A minibinder against a Sphingomonas phage tail tube protein

The surface that the binder covered on this Sphingomonas phage tail tube protein consisted mainly of strands, bordered by a helix and several loops. It offered exposed backbone groups among nonpolar, polar and charged side chains. Nothing was measured in the laboratory, and all structures and effects on binding were computed.

Target sequence: MTILLGNQYLGWIESAVAGTYTALKGQGTLTESRSQAKIDTSDKTSGGYATGAYGAVTLTQSIDIKVNLPDAGYTRLETLALAQTPFNWQVRKNGLAGITPGDAVFQALVYGTITSRTFNKDGTVDAKIELALAAAPTVDTLA

Starting binder sequence: SPPSPYGPPYTYDPEKLAADLEVYRKLRAMDARGEQETEEFDRLNEQMQRMWQEILREARARAAQ

This is the structural model for those sequences.
Amino acid sequence: MTILLGNQYLGWIESAVAGTYTALKGQGTLTESRSQAKIDTSDKTSGGYATGAYGAVTLTQSIDIKVNLPDAGYTRLETLALAQTPFNWQVRKNGLAGITPGDAVFQALVYGTITSRTFNKDGTVDAKIELALAAAPTVDTLA
Amino acid sequence: SPPSPYGPPYTYDPEKLAADLEVYRKLRAMDARGEQETEEFDRLNEQMQRMWQEILREARARAAQ
């Protein structure tokens, strides 16, 4: 299932200072996809318990970013993604004003992947970023 | 701490990544000089896109082994 999040929901990357997050400027639509591998067996009498009939939940998030460089948030995300170094990531409600503990609707350690990156003639950079879990989310209230 | 099934999705070829970064730095420099409307900018931008897609394709193939 894929969920499109409106403009008031922004992705935030943890800065070099632990606990401090930076909103990614120029981000477009954030999407989230969840799927659980279903193991199809002919023996449904087991009820699926203790058999491992269901695989792990796969959660990904995807964002489009258009920014003028230099941009500290994007640069940090790019550096960590290319190094395959996990980083703490939040989705917060209330746009750039969302700095209270209750504003985070998603928080997890993630890996980033740059799936495309283009320099535009207007001086912006377009990037598509996919985020994959590096650990189970610690905040997950997105419905 | 519990074991994590979540490893990094990919491993990138370090030499190709360094080459990609060099093209990226050239594009950044051209952008700062206002040279976006040149054939060289178009060429480097296309080159960077091809290089990055090859880097990703190879990394995905390694992850699938």

The 65-residue binder had a leading loop and two helices. The loop lay across target Q84, Y111, T113 and L133 to A135, while the helices and their connecting loop followed the target from I114 to K121. Each variant was made from the best design so far, called the template.

The replacements Y12->F and L27->A were together predicted to be strongly affinity-reducing. In the template, Y12 of the leading loop lay against target Q84, and L27 of the first helix against target F119. One change removed a hydroxyl and the other most of a nonpolar side chain. The variant could not be placed reliably, and the two effects could not be separated.

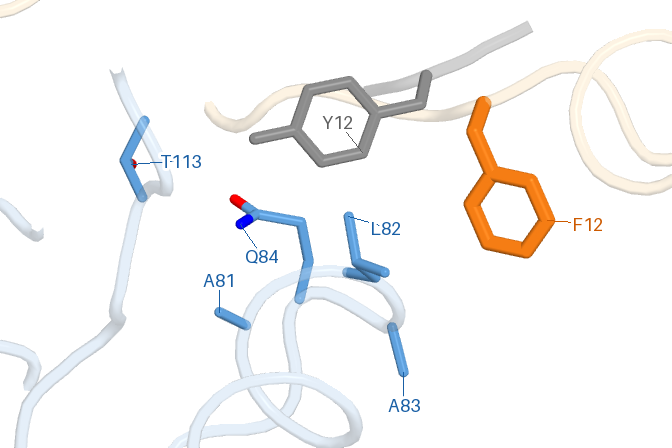
Y12->F, overlaid on the template's pose near target L82 and Q84, with the old side chain gray, the new one orange and target residues blue. Here and below, any dashes link polar atoms that lie close in one sampled model; the discussion ignores those that don't recur across predictions.

With L17->K and R28->K, the modelled grip was far looser. Both sites were in the first helix, where L17 had grazed target L82 and R28 had rested on target L69 and F119. Lysine kept arginine's charge but lacked its flat guanidinium group, which may have mattered for packing, although the new charge at position 17 could also have been responsible.

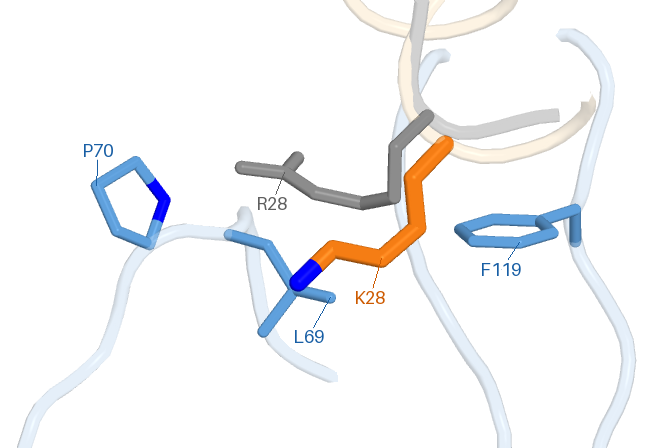
R28->K, overlaid on the template's pose near target L69, P70 and F119.

With R28->S and D31->P, the binder was predicted to rank far below the template. Serine was probably too short to reach target L69 and F119 as R28 had. D31 had only brushed target G123, but proline, which lacks a backbone amide hydrogen, may have distorted the first helix.

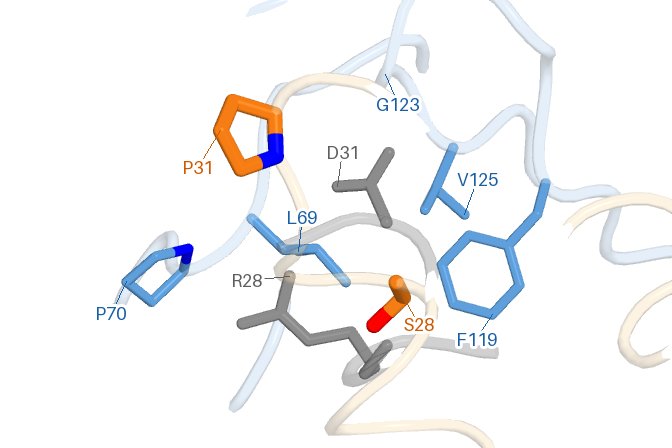
R28->S and D31->P, overlaid on the template's pose near target L69, F119 and G123.

The pair L17->F and Q36->D was computed to reduce affinity sharply. Q36, in the connecting loop, had lain against target K121 and hydrogen-bonded to it through its own backbone. Aspartate could in principle pair with that lysine, yet no dependable complex emerged. Either the shorter side chain or the added bulk at position 17, near target L82, might have been the cause.

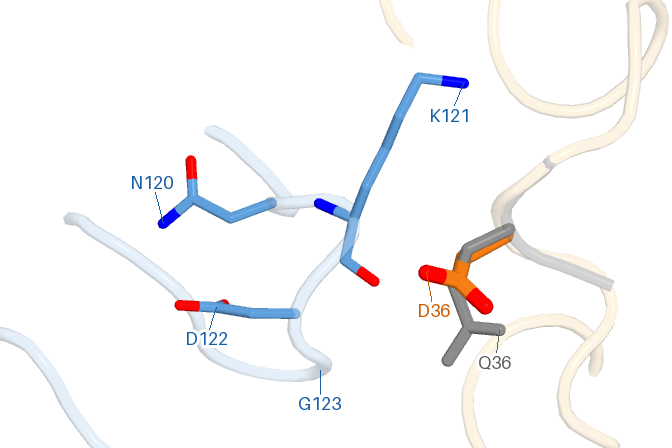
Q36->D, overlaid on the template's pose near target K121, D122 and G123.

The D20->R variant's predicted grip was much weaker than the template's. D20, in the first helix, had formed a salt bridge with target R117. This single replacement removed the acid and set one positive side chain beside another, so repulsion was a plausible reason that the binder found no settled position.

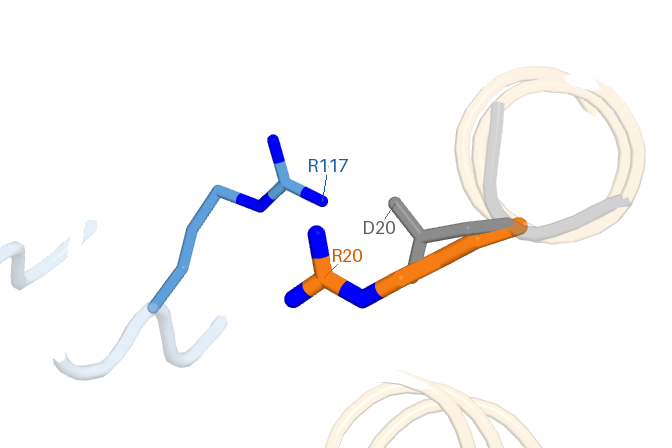
D20->R, overlaid on the template's pose beside target R117.

Carrying Y12->A and N45->V, the binder was expected to fall far below the template. Alanine removed the ring that had met target Q84. In the second helix, N45 had hydrogen-bonded to the backbone of target F119, something valine's hydrocarbon side chain cannot do. Either loss could have unseated the binder.

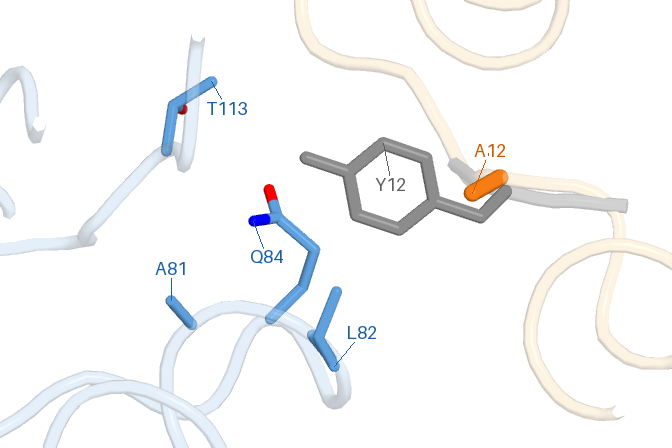
Y12->A, overlaid on the template's pose near target L82 and Q84.

For G7->F with Y10->D, the prediction was a large loss of affinity. In the leading loop, G7 had skimmed target Y111 and Y10 had covered target T113. Phenylalanine may have restricted a backbone shape available to glycine, while aspartate put a small charged group where a broad ring had been.

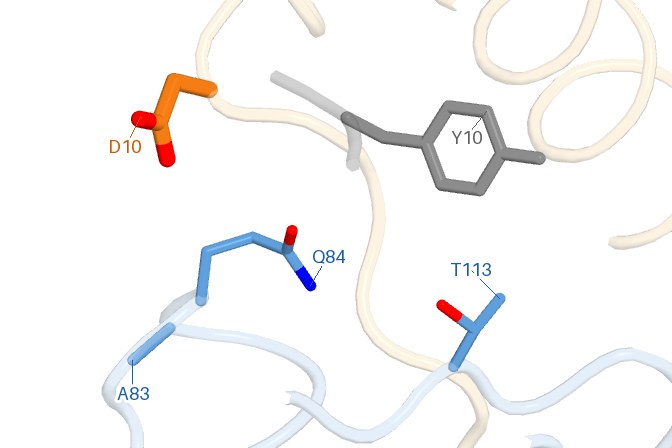
Y10->D, overlaid on the template's pose near target Q84 and T113.

The variant with Y12->Q and E37->M held the target far more loosely in the model. It gave up both the ring against target Q84 and the connecting loop's acid, which had formed a salt bridge with target K121. With no trustworthy placement, the contacts of the new side chains remained unknown.

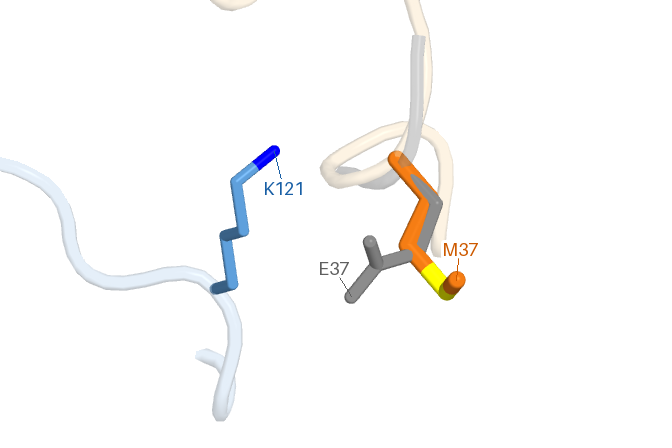
E37->M, overlaid on the template's pose beside target K121.

With A29->E and E37->K, the binder was predicted to rank above the template. Position 29, in the first helix, had no lasting target contact before or after. K37 only grazed target K121, so the salt bridge from that position was evidently dispensable. Elsewhere, binder N45 gained packing against target F119, but the contacts of the replaced residues did not explain the improvement. Both replacements were carried forward.

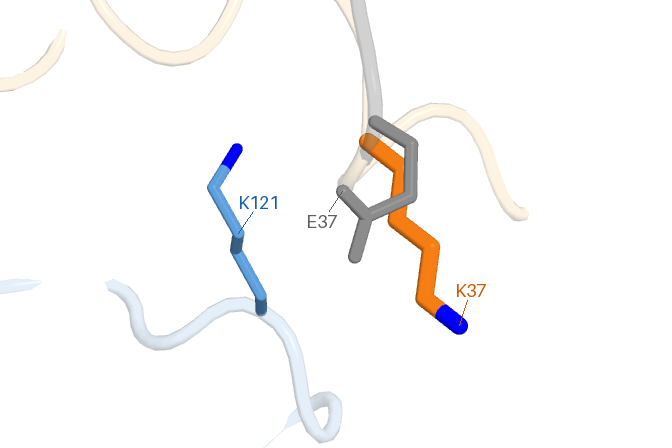
E37->K beside target K121.

The combination of E22->A and M48->E was computed to be about affinity-neutral. Position 22 made no persistent contact in either form. In the second helix, M48 had nestled against target R117 and F119, whereas E48 formed a salt bridge with that arginine. A backbone hydrogen bond from binder Y10 to target Q84 also disappeared. The ion pair may have offset these losses, and the template was unchanged.

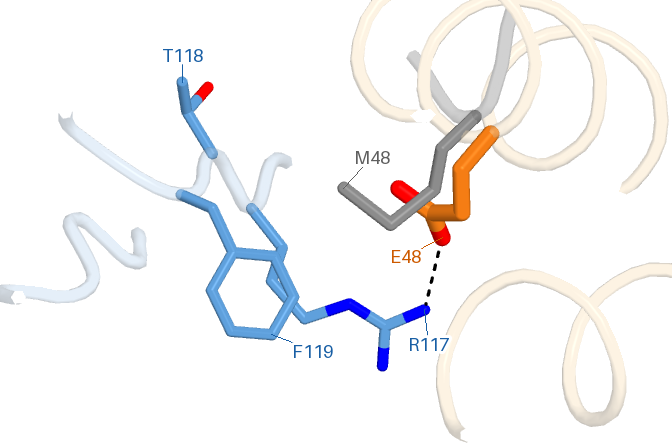
M48->E near target R117, T118 and F119.

The Y12->M variant's modelled grip was far looser. In this template Y12 lay against both L82 and Q84 of the target, and flexible methionine apparently could not stand in for it. Together with the earlier variants bearing phenylalanine, alanine or glutamine, this suggested a need for tyrosine's ring and perhaps its hydroxyl, although only methionine was tested alone.

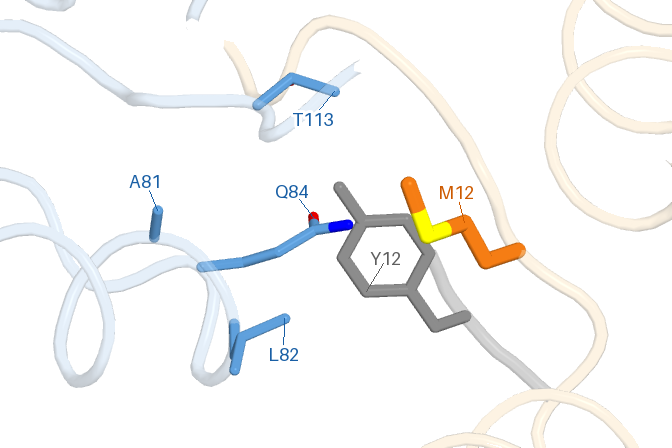
Y12->M near target A81, L82, Q84 and T113.

With D31->N, the design was expected to outrank the template as a binder. D31, in the first helix, had by now come to rest on target F119. N31 kept that contact, packed against target G123 and hydrogen-bonded to the glycine's backbone. An amide can donate a hydrogen bond where a carboxylate cannot, which probably suited this loop. Binder Q49 also gained a hydrogen bond to target T118, and the variant became the template.

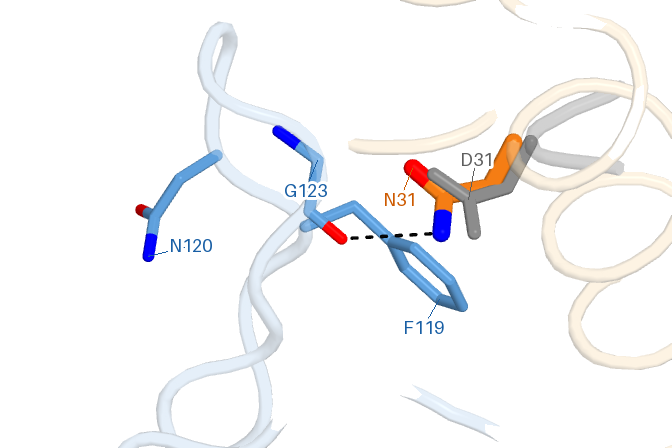
D31->N near target F119, N120 and G123.

Together, F41->R and D42->A were predicted to be severely affinity-reducing. These neighbours in the second helix had done different jobs, F41 pressing against target F119 and D42 forming a salt bridge with target K121. The variant put a charge at the nonpolar contact and removed one from the ion pair, and either change could have accounted for the result.

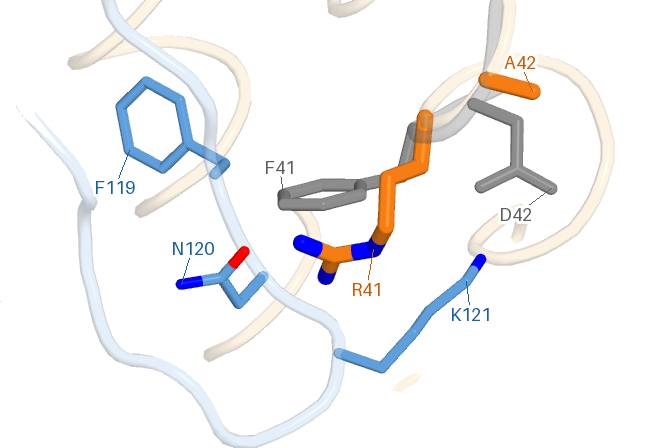
F41->R and D42->A, overlaid on the template's pose near target F119 and K121.

The Y6->L variant's computed grip was about as tight as before. Y6, in the leading loop, had spread over target L133, A134 and A135, while leucine made only glancing contact with target Y111 and A134. The bond from binder Q49 to target T118 was also lost. These contacts therefore seemed to contribute little, and the template kept Y6.

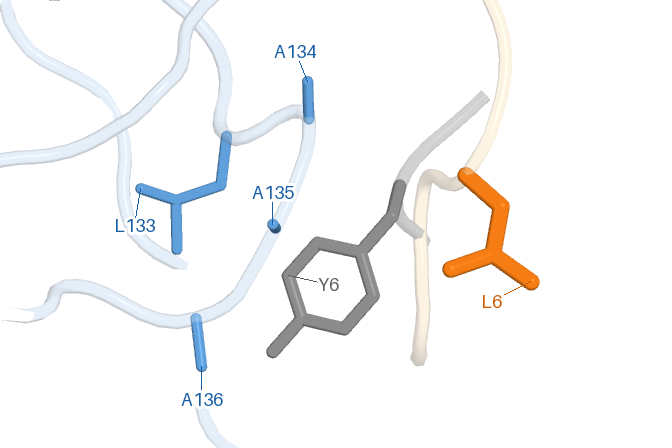
Y6->L near target L133, A134, A135 and A136.

With L56->P, the binder's predicted standing dropped far below the template's. L56, in the second helix, had leaned on target T115. Beyond removing that side chain, proline probably disturbed the preceding turn, where binder W52 and Q53 had hydrogen-bonded to the backbone of target I114 and T115.

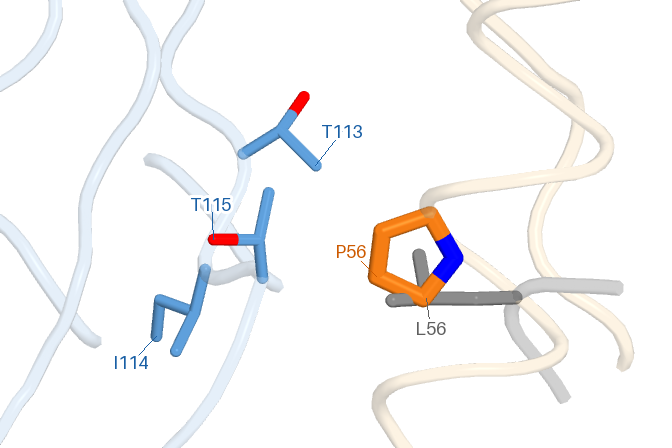
L56->P near target T113, I114 and T115.

The replacement F41->I was modelled as strongly affinity-reducing. F41 had met the ring of target F119, and with isoleucine no reliable complex was obtained, even though binder D42 was retained. Nonpolar character alone was apparently insufficient. A need for phenylalanine's reach and flat face would fit both this result and the earlier one with arginine.

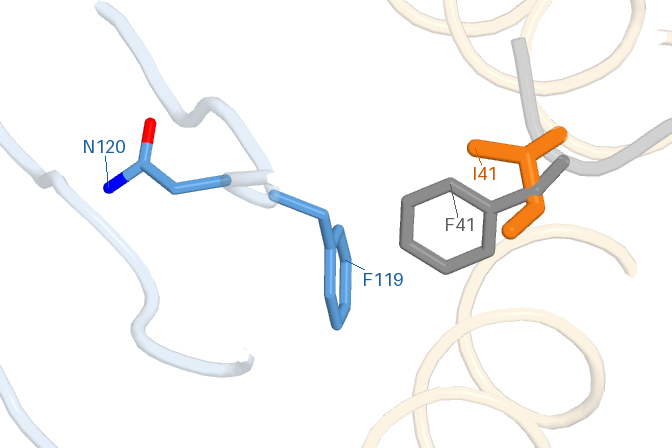
F41->I, overlaid on the template's pose near target F119 and N120.

With P8->I and L27->A, the expected grip was much looser. P8 had sat against target Y111 and may have stiffened the leading loop, while L27 had helped enclose target F119. Both variants containing L27->A fared badly, which cast suspicion on that replacement, but neither isolated it.

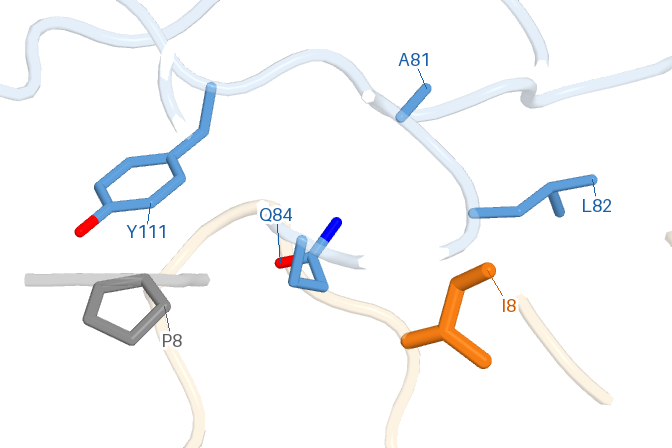
P8->I, overlaid on the template's pose near target Q84 and Y111.

With D20->F and R60->K, the binder was predicted to rank above the template. F20 packed against target R117 in place of the salt bridge. In the second helix, R60 had brushed target T115 and E130, while K60 made no sustained contact, and binder Q49 lost its bond to target T118. An aromatic ring can lie favorably against arginine, although the gain could not be assigned to F20 alone. The result suggested that D20->R had suffered more from its positive charge than from losing the acid. Both replacements were kept.

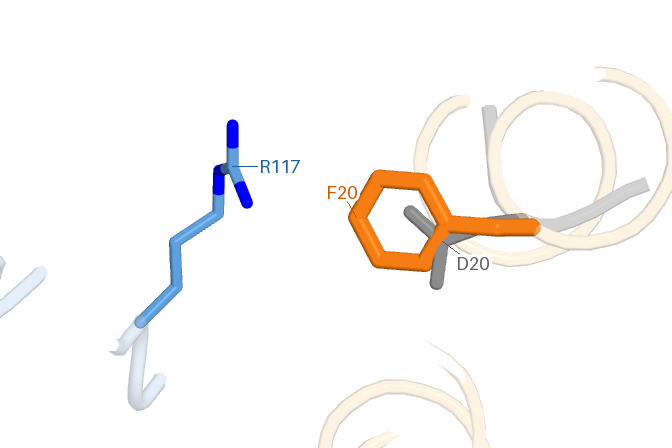
D20->F beside target R117.

That variant was the best design overall. It carried D20->F, A29->E, D31->N, E37->K and R60->K, had a confidently modelled interface, and was predicted to rank far above the starting binder.

Final sequence: SPPSPYGPPYTYDPEKLAAFLEVYRKLREMNARGEQKTEEFDRLNEQMQRMWQEILREAKARAAQ

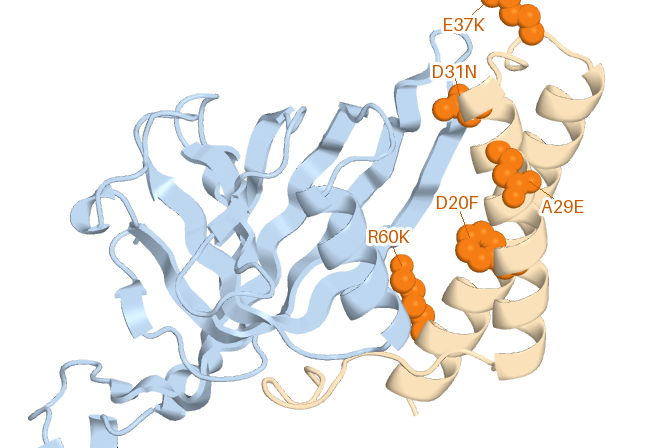
The whole final complex, with the target pale blue, the binder pale orange and side chains that differ from the start shown as orange spheres.

The predictions favored a binder that surrounded target F119, here with Y24, L27, R28, N31, F41, N45 and M48. Single replacements supported an aromatic ring at position 41 and an amide at 31 able to bond to the backbone of target G123. The case for leucine at 27, arginine at 28, asparagine at 45 and an acid at 42, facing target K121, rested on paired changes. Target R117 accepted either an acid or a ring at binder position 20, with the ring present in the best design.

Elsewhere, the predictions favored tyrosine at binder position 12, against target L82 and Q84, and an unbroken second helix presenting W52 and Q53 to the target's backbone, although those two residues, like Y24, were never varied. Position 6 tolerated leucine and position 48 glutamate, and position 37 needed no acid. The changes to avoid were a positive charge at position 20, proline within the contacting helices, and aliphatic substitutes for the rings at 12 and 41.